A tryptophan, set in a loop just ahead of a short helix, was the most distinctive residue of the site studied here. The target was a protein from Coriobacteriia containing a tRNA nuclease CdiA C-terminal domain, and the binder was a nanobody. All structures and binding effects described here came from prediction, and none was measured.

Target sequence: MLPMKKRIGKIIVPGDANVWPHEQKTAQALARAGFDVEFVKKSDEPYATSADALIDGKMWEMKSPTASSIKAVERNLKRARWQSGNIVFDSRRMKGVPDAAIERELRKWSSELGGVTHVLFVNRHGAVIDIK

Starting nanobody: QVQLVESGGGLVQAGGSLRLSCVVSGSVSREYALGWYRQAPGKQRELVAAIDSRDEIFYVDSVKGRFTISKDNAKKTVYLQMNSLKPEDTADYFCNLQQRDYYNTQVWGQGTQVTVSS

A model of the two together, with the target as the first chain:
């Protein structure tokens, strides 16, 4: 678990960025932990899935899966690493999967998968834990 | 082609309540998010609350416990119930639609003014 920073971070949402409610929730948890989050419009590509995020100035991929299976950890890290080596994994929409199990899987797959540089885990309590 | 029409703004005393409505016309993609933003004079527009097609909801911290966002799919309407209003809630309130379609269409309503007096 990262120590809580003394200040609340900022969240910046440009007016033309597509930012979804679950992404706002992830940003809110990061900000409460003291990280600055700036959403960036990814591009005008068709069917863009989500905006990217700068967290303390670095590009991060944010994942908040809804699957109720621990396999979602591996699946989402495999997908996310193609977008950025810096990954935020927010488990709060994964019903019935304990934080301890998610944390173990995140540590396992972040070490086994190439291209994963840094992983932050937002747990059920909204705490931000540094995995890698 | 999609239009958003807001209603329900007005003048209310502090501690009072208002209910904003936003009627969505036209075809909306399967994946969408509807939100309420507000803009006070001299300030940047800020997200207040949002609800998506899977009923995932977000509130900014300053309105949690006082405001409730909801939608009625049959009426194609999104609501913002605003209780325990404070003068700090005074702003133009805008409905917003985000869509995951070919153009990633984003649509704004015209705005409805909410004024909360002391």
């Amino acid at each position: 678990m990262l120590p809580m920073k003394k200040r609340i971070g900022k969240i910046i949402v440009p007016g033309d960025a597509n930012v979804w409610p679950h992404e706002q929730k992830t940003a809110q948890a990061l900000a409460r932990a003291g990280f600055d989050v700036e959403f960036v419009k990814k591009s005008d590509e068709p069917y863009a899935t989500s905006a990217d995020a700068l967290i303390d100035g670095k590009m991060w991929e944010m994942k908040s899966p809804t699957a109720s299976s621990i396999k979602a950890v591996e699946r989402n890290l495999k997908r996310a690493r193609w977008q950025s080596g810096n990954i935020v994994f927010d488990s709060r929409r994964m019903k019935g999967v304990p934080d301890a199990a998610i944390e173990r899987e995140l540590r396992k797959w972040s070490s086994e998968l190439g291209g994963v540089t840094h992983v932050l885990f937002v747990n059920r309590h909204g705490a931000v834990i540094d995995i890698k | 082609q999609v239009q958003l029409v807001e209603s329900g703004g007005g003048l209310v005393q502090a501690g009072g309540s208002l209910r904003l409505s936003c009627v969505v016309s036209g075809s909306v993609s399967r994946e969408y998010a509807l939100g309420w933003y507000r803009q006070a004079p001299g300030k940047q527009r800020e997200l207040v609350a949002a609800i998506d097609s899977r009923d995932e909801i977000f509130y900014v911290d300053s309105v949690k416990g006082r405001f409730t966002i909801s939608k009625d799919n049959a009426k194609k309407t999104v609501y913002l119930q605003m209780n325990s209003l404070k003068p700090e809630d005074t702003a133009d309130y805008f409905c917003n639609l985000q869509q995951r379609d070919y153009y990633n269409t984003q649509v704004w309503g015209q705005g409805t003014q909410v004024t909360v007096s002391s």

Numbering ran sequentially along each chain, without an antibody scheme. Substitutions were always in the binder, and each variant was compared with the current lead, initially the starting nanobody.

## Variant 1: Q98E/R100K

In CDR3, Q98 lay against target N18 and hydrogen-bonded to the V19 backbone. R100 rested on target W20, Y47 and T49 and bonded to the A48 and T49 backbone. The variant was predicted to bind much more weakly and could not be placed reliably. Glutamate lacks glutamine's hydrogen-bond donor and lysine lacks arginine's flat, multi-donor tip, so either could have been responsible.

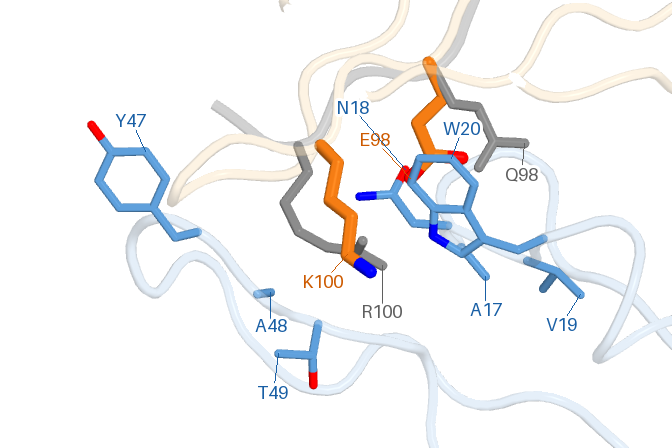
Q98E/R100K laid onto the lead's pose near target N18, V19, W20 and Y47, with old side chains gray, new ones orange and target residues blue. Throughout, dashed lines are the polar contacts of just the one model drawn; only those that persist from model to model count as bonds in the text.

## Variant 2: A50Y/I51L/F58L/Y102H

In CDR2, A50 and I51 grazed target P21, while F58 covered P21, Q24, K25 and Q28. Y102 in CDR3 lay on target P46 and Y47. The set was predicted to be very harmful, and its binding geometry was uncertain. Losing the broad F58 ring or crowding P21 with tyrosine were plausible causes, though neither was isolated.

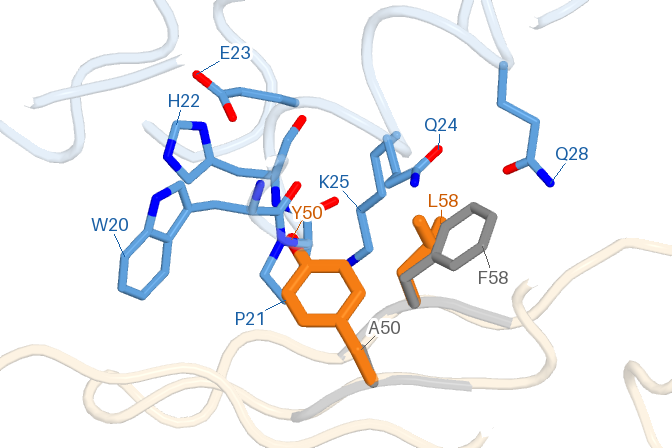
F58L and A50Y laid onto the lead's pose near target P21, Q24, K25 and Q28.

## Variant 3: E56D/Y59Q/Y102F/N104W

E56 in CDR2 touched target H22 and formed a salt bridge with K25, and the Y59 backbone bonded to Q28. In CDR3, Y102 met target P46 and Y47, while N104 touched Y47 and A48 and bonded to the E45 and A48 backbone. This was a far poorer predicted binder, with no dependable pose. Tryptophan may have been too large for the polar niche at 104, or aspartate too short to reach K25.

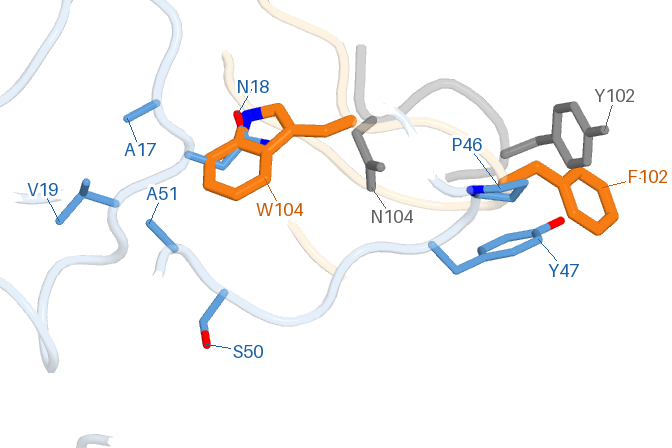
N104W and Y102F laid onto the lead's pose near target N18, P46 and Y47.

## Variant 4: Q98R/Y102D

These substitutions put charges where Q98 met target N18 and V19 and where Y102 met P46 and Y47. Predicted binding fell sharply, and the complex was poorly defined. Arginine may have overfilled the space at 98, while aspartate offered little surface to target Y47, but the effects could not be separated.

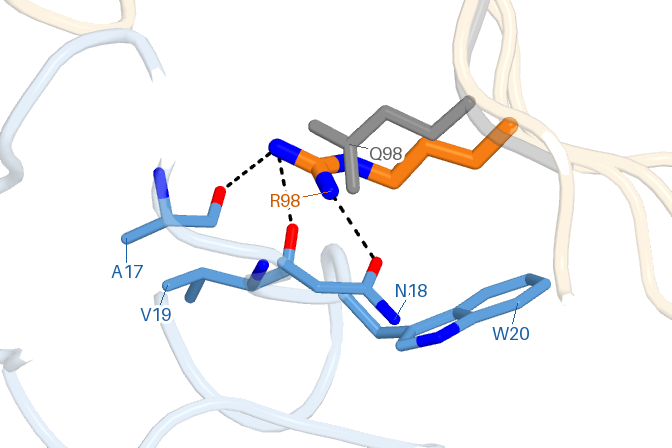
Q98R beside target A17, N18, V19 and W20.

## Variant 5: A50I/R100L/Y102W/N104S

A50 had skimmed target P21, and R100, Y102 and N104 had all touched Y47, with R100 and N104 also bonding to the backbone around it. The combination was predicted to be harmful, and no trustworthy arrangement emerged. Leucine could not supply arginine's side-chain hydrogen bonds and serine had less reach than asparagine, which may have loosened the hold on that loop.

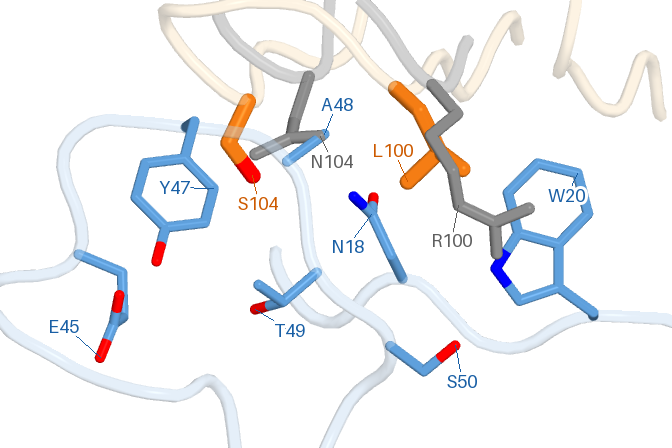
R100L and N104S near target W20, E45, Y47, A48 and T49.

## Variant 6: R30S

R30 in CDR1 had no persistent contact with the target. The serine variant was predicted to bind more tightly and became the current lead. S30 made no lasting contact either, so the interface did not explain the gain. An indirect effect on loop shape or charge was possible.

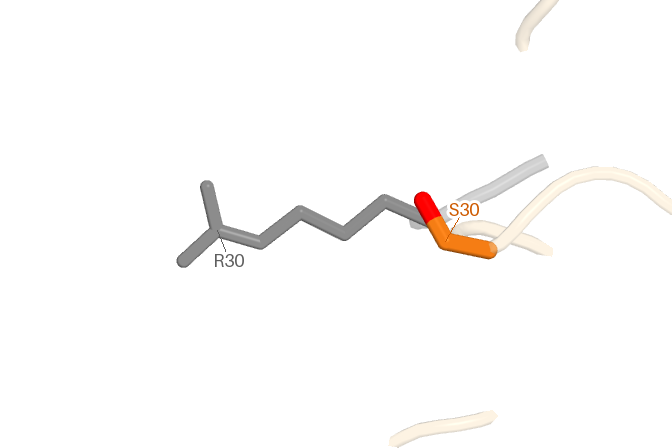
R30S, with no target residue close enough to be drawn.

## Variant 7: E31M

The neighboring E31 only brushed target W20. Methionine there was predicted to be very harmful, leaving the binder's placement unresolved. So light a contact did not account for the loss, although the acid may have helped position CDR1.

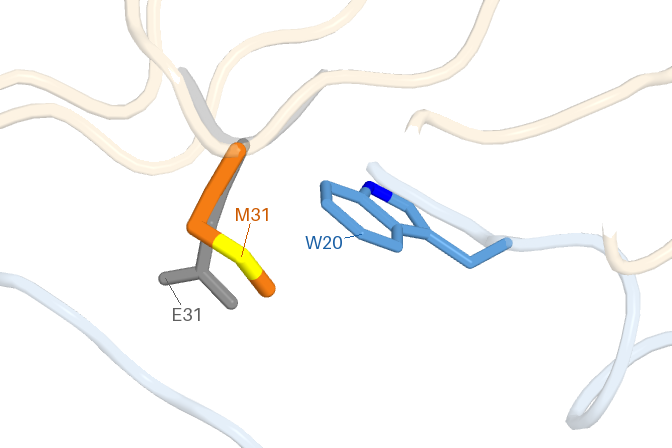
E31M beside target W20.

## Variant 8: E56R

This substitution reversed the charge of E56, the salt-bridge partner of target K25. The result was a much poorer predicted binder that could not be docked with confidence. Replacing attraction to K25 with repulsion was the likely cause. The earlier E56D kept the charge, but came with other changes and could not show whether length also mattered.

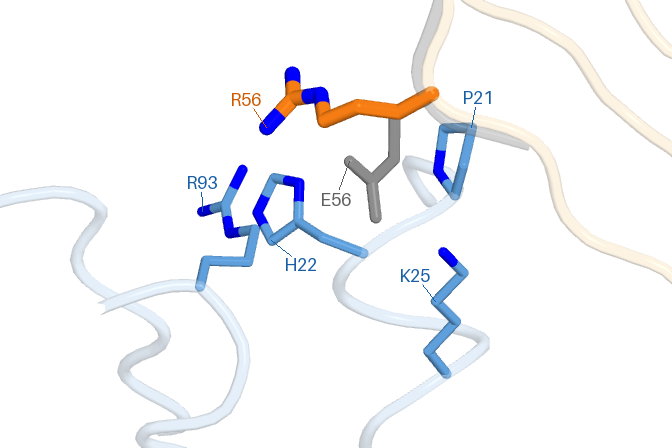
E56R laid onto the lead's pose near target P21, H22, K25 and R93.

## Variant 9: Y102R/Q106K

Y102 lay against target P46 and Y47, and Q106, at the end of CDR3, bonded to the G15 backbone. The pair was predicted to be helpful and was carried forward with R30S. R102 kept the Y47 contact but gave up P46, while K106 bonded to the backbone of both G15 and A17. Lysine's flexible amine suits exposed carbonyls, and arginine can lie along an aromatic ring, so either might have contributed.

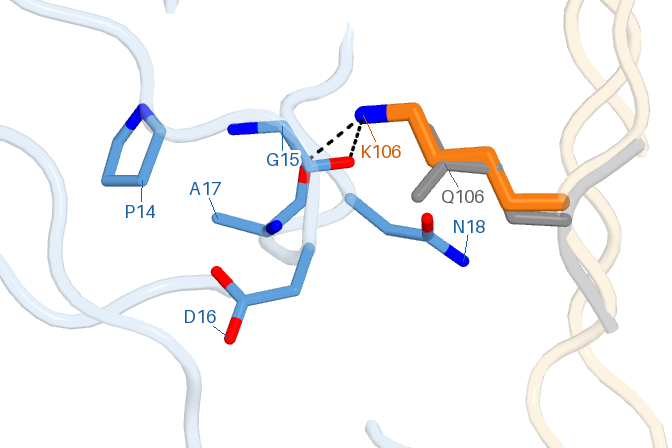
Q106K beside target P14, G15, D16, A17 and N18.

## Variant 10: D101L

D101 in CDR3 shared a backbone-to-backbone hydrogen bond with target Y47. With leucine, the nanobody was predicted to bind more weakly, so D101 stayed. L101 had no sustained target contact, R100 lost its contact with Y47, and N104 lost its bonds to target N18 and E45. Since leucine has the same backbone groups, the aspartate side chain had probably been supporting the shape of CDR3.

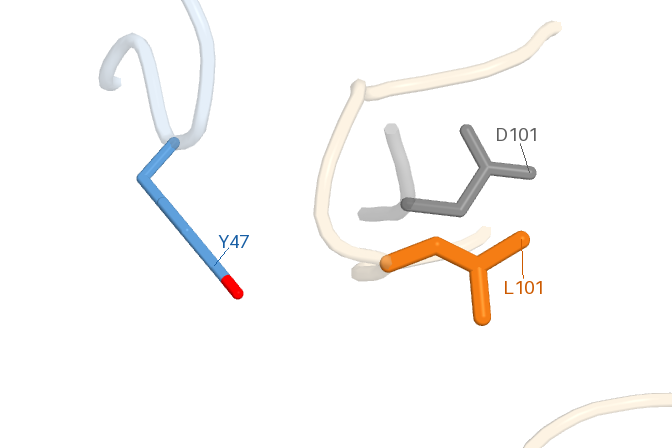
D101L beside target Y47.

## Variant 11: S29P/S53V/Q98I/Q99M

S29 in CDR1 and S53 in CDR2 made no consistent target contact. Q98 touched target N18 and bonded to the V19 backbone, and Q99 grazed N18 and W20. This better predicted binder became the current lead, with all its substitutions retained.

I98 gave up the hydrogen bond but lay against both N18 and W20. M99 remained marginal, and P29 and V53 stayed clear of the target. Elsewhere, E56 traded contact with target P21 for H22. A compact hydrocarbon against the tryptophan was a plausible benefit, but Q98I was not tested alone.

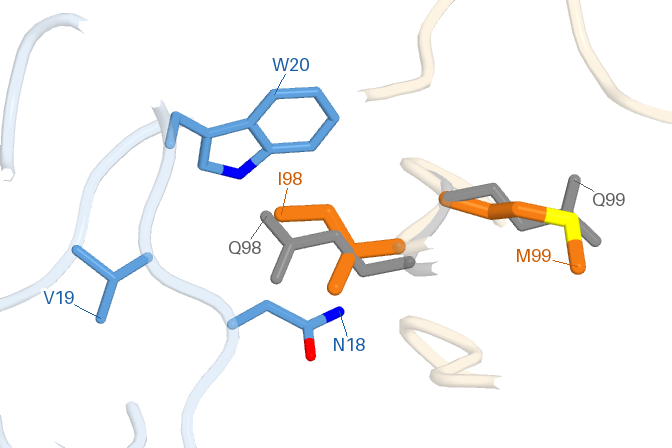
Q98I and Q99M beside target N18, V19 and W20.

## Variant 12: I98R

Arginine replaced the isoleucine lying against target N18 and W20. It was predicted to be highly harmful, and no reliable complex formed in the model. Together with Q98R/Y102D, this suggested that the spot accepted a moderately sized neutral residue, glutamine or isoleucine, but not a long, charged one.

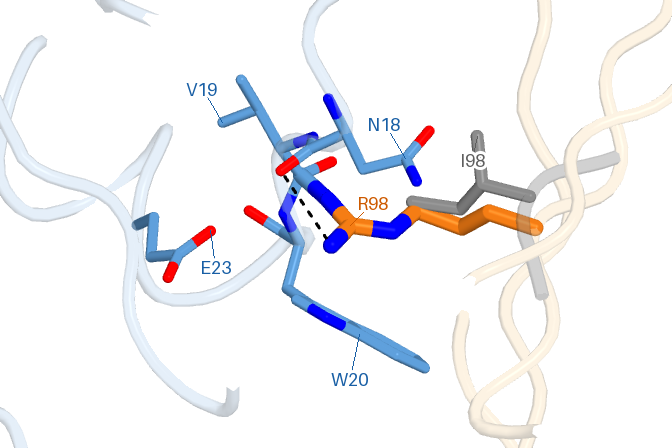
I98R beside target N18, V19, W20 and E23.

## Variant 13: T105W

T105 in CDR3 made only glancing contact with target N18. The tryptophan variant was predicted to bind far more weakly. W105 found no stable partner, and the interface shifted: D52 moved from target P21 to W20, E56 left H22, and R100 left W20. The M99 backbone gained bonds to target N18 and W20, evidently without compensating. The bulky ring probably disturbed CDR3 and how the binder sat.

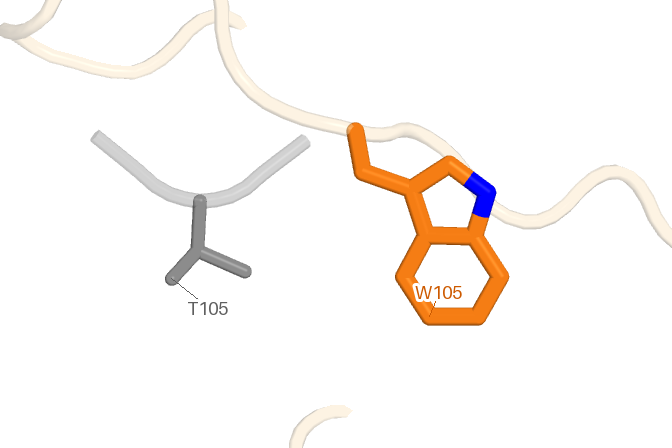
T105W with the lead laid onto the variant's pose and no target residue close enough to be drawn.

## Variant 14: A33I/I98F

A33 in CDR1 sat against target W20 and P21, and I98 against N18 and W20. Enlarging both gave a far poorer predicted binder of uncertain orientation. The space around W20 may have been too tight for the extra bulk at one or both positions.

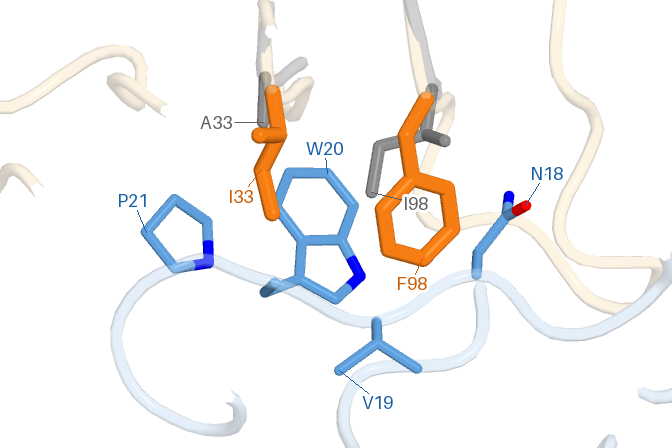
A33I/I98F laid onto the lead's pose near target N18, V19, W20 and P21.

## Variant 15: R100Y/N104I

R100 lay on target W20, Y47 and T49 and bonded to the A48 and T49 backbone. N104 bonded to the E45 and A48 backbone and, through its own backbone, to N18. Replacing them was predicted to be very harmful, with no well-defined pose. As with earlier changes at these positions, the new side chains probably could not reproduce the hydrogen bonds, although neither position was ever changed alone.

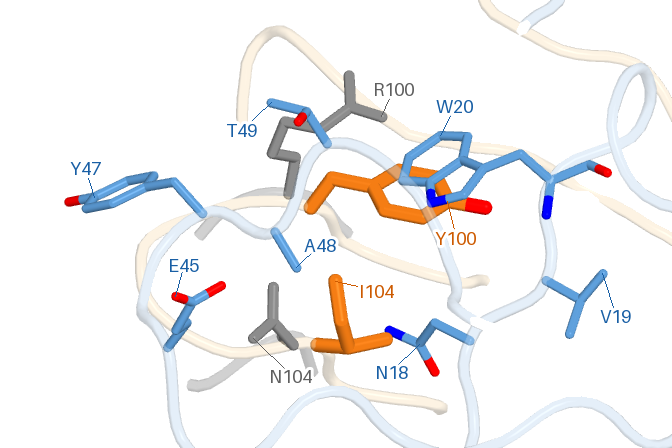
R100Y/N104I laid onto the lead's pose near target W20, E45, Y47, A48 and T49.

## What the predictions favored

The best design was variant 11, carrying S29P/R30S/S53V/Q98I/Q99M/Y102R/Q106K. It was a far better predicted binder than the starting nanobody, with a confidently modelled interface.

Final nanobody: QVQLVESGGGLVQAGGSLRLSCVVSGSVPSEYALGWYRQAPGKQRELVAAIDVRDEIFYVDSVKGRFTISKDNAKKTVYLQMNSLKPEDTADYFCNLIMRDRYNTKVWGQGTQVTVSS

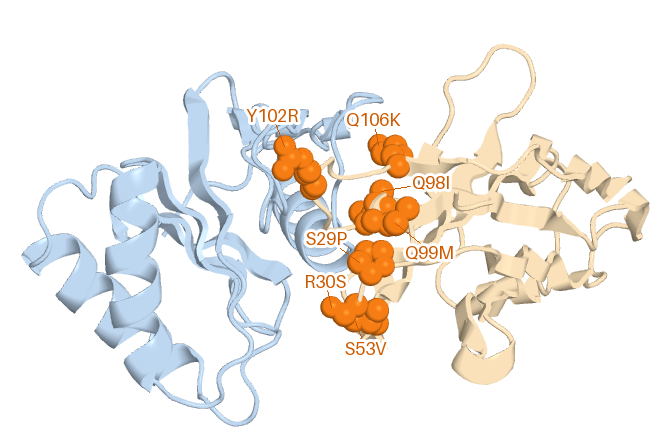
The final complex, with the target pale blue, the binder pale orange and side chains that differ from the start as orange spheres.

Around target W20 and P21, the predictions favored a close fit from a small A33 and a compact, neutral I98, with D52 also against P21. Along the target helix, they favored an acid at 56 facing K25 and retained the aromatic F58 across P21, Q24, K25 and Q28. The Y59 backbone held Q28, while framework L47 touched Q24 and D61 paired with R32, though these framework positions went untested.

At the target's loops, the favored CDR3 offered hydrogen bonds to exposed backbone: R100 to A48 and T49, N104 to E45 and A48, and K106 to G15 and A17. D101 appeared to support that arrangement, and R102 lay against target Y47. Away from the contacts, serine was preferred to arginine at 30.

The single substitutions predicted to weaken binding, and so best avoided, were arginine at 56 or 98, methionine at 31, leucine at 101 and tryptophan at 105. Combined substitutions argued more tentatively against added bulk near target W20 and P21, and against replacing binder F58, R100 or N104.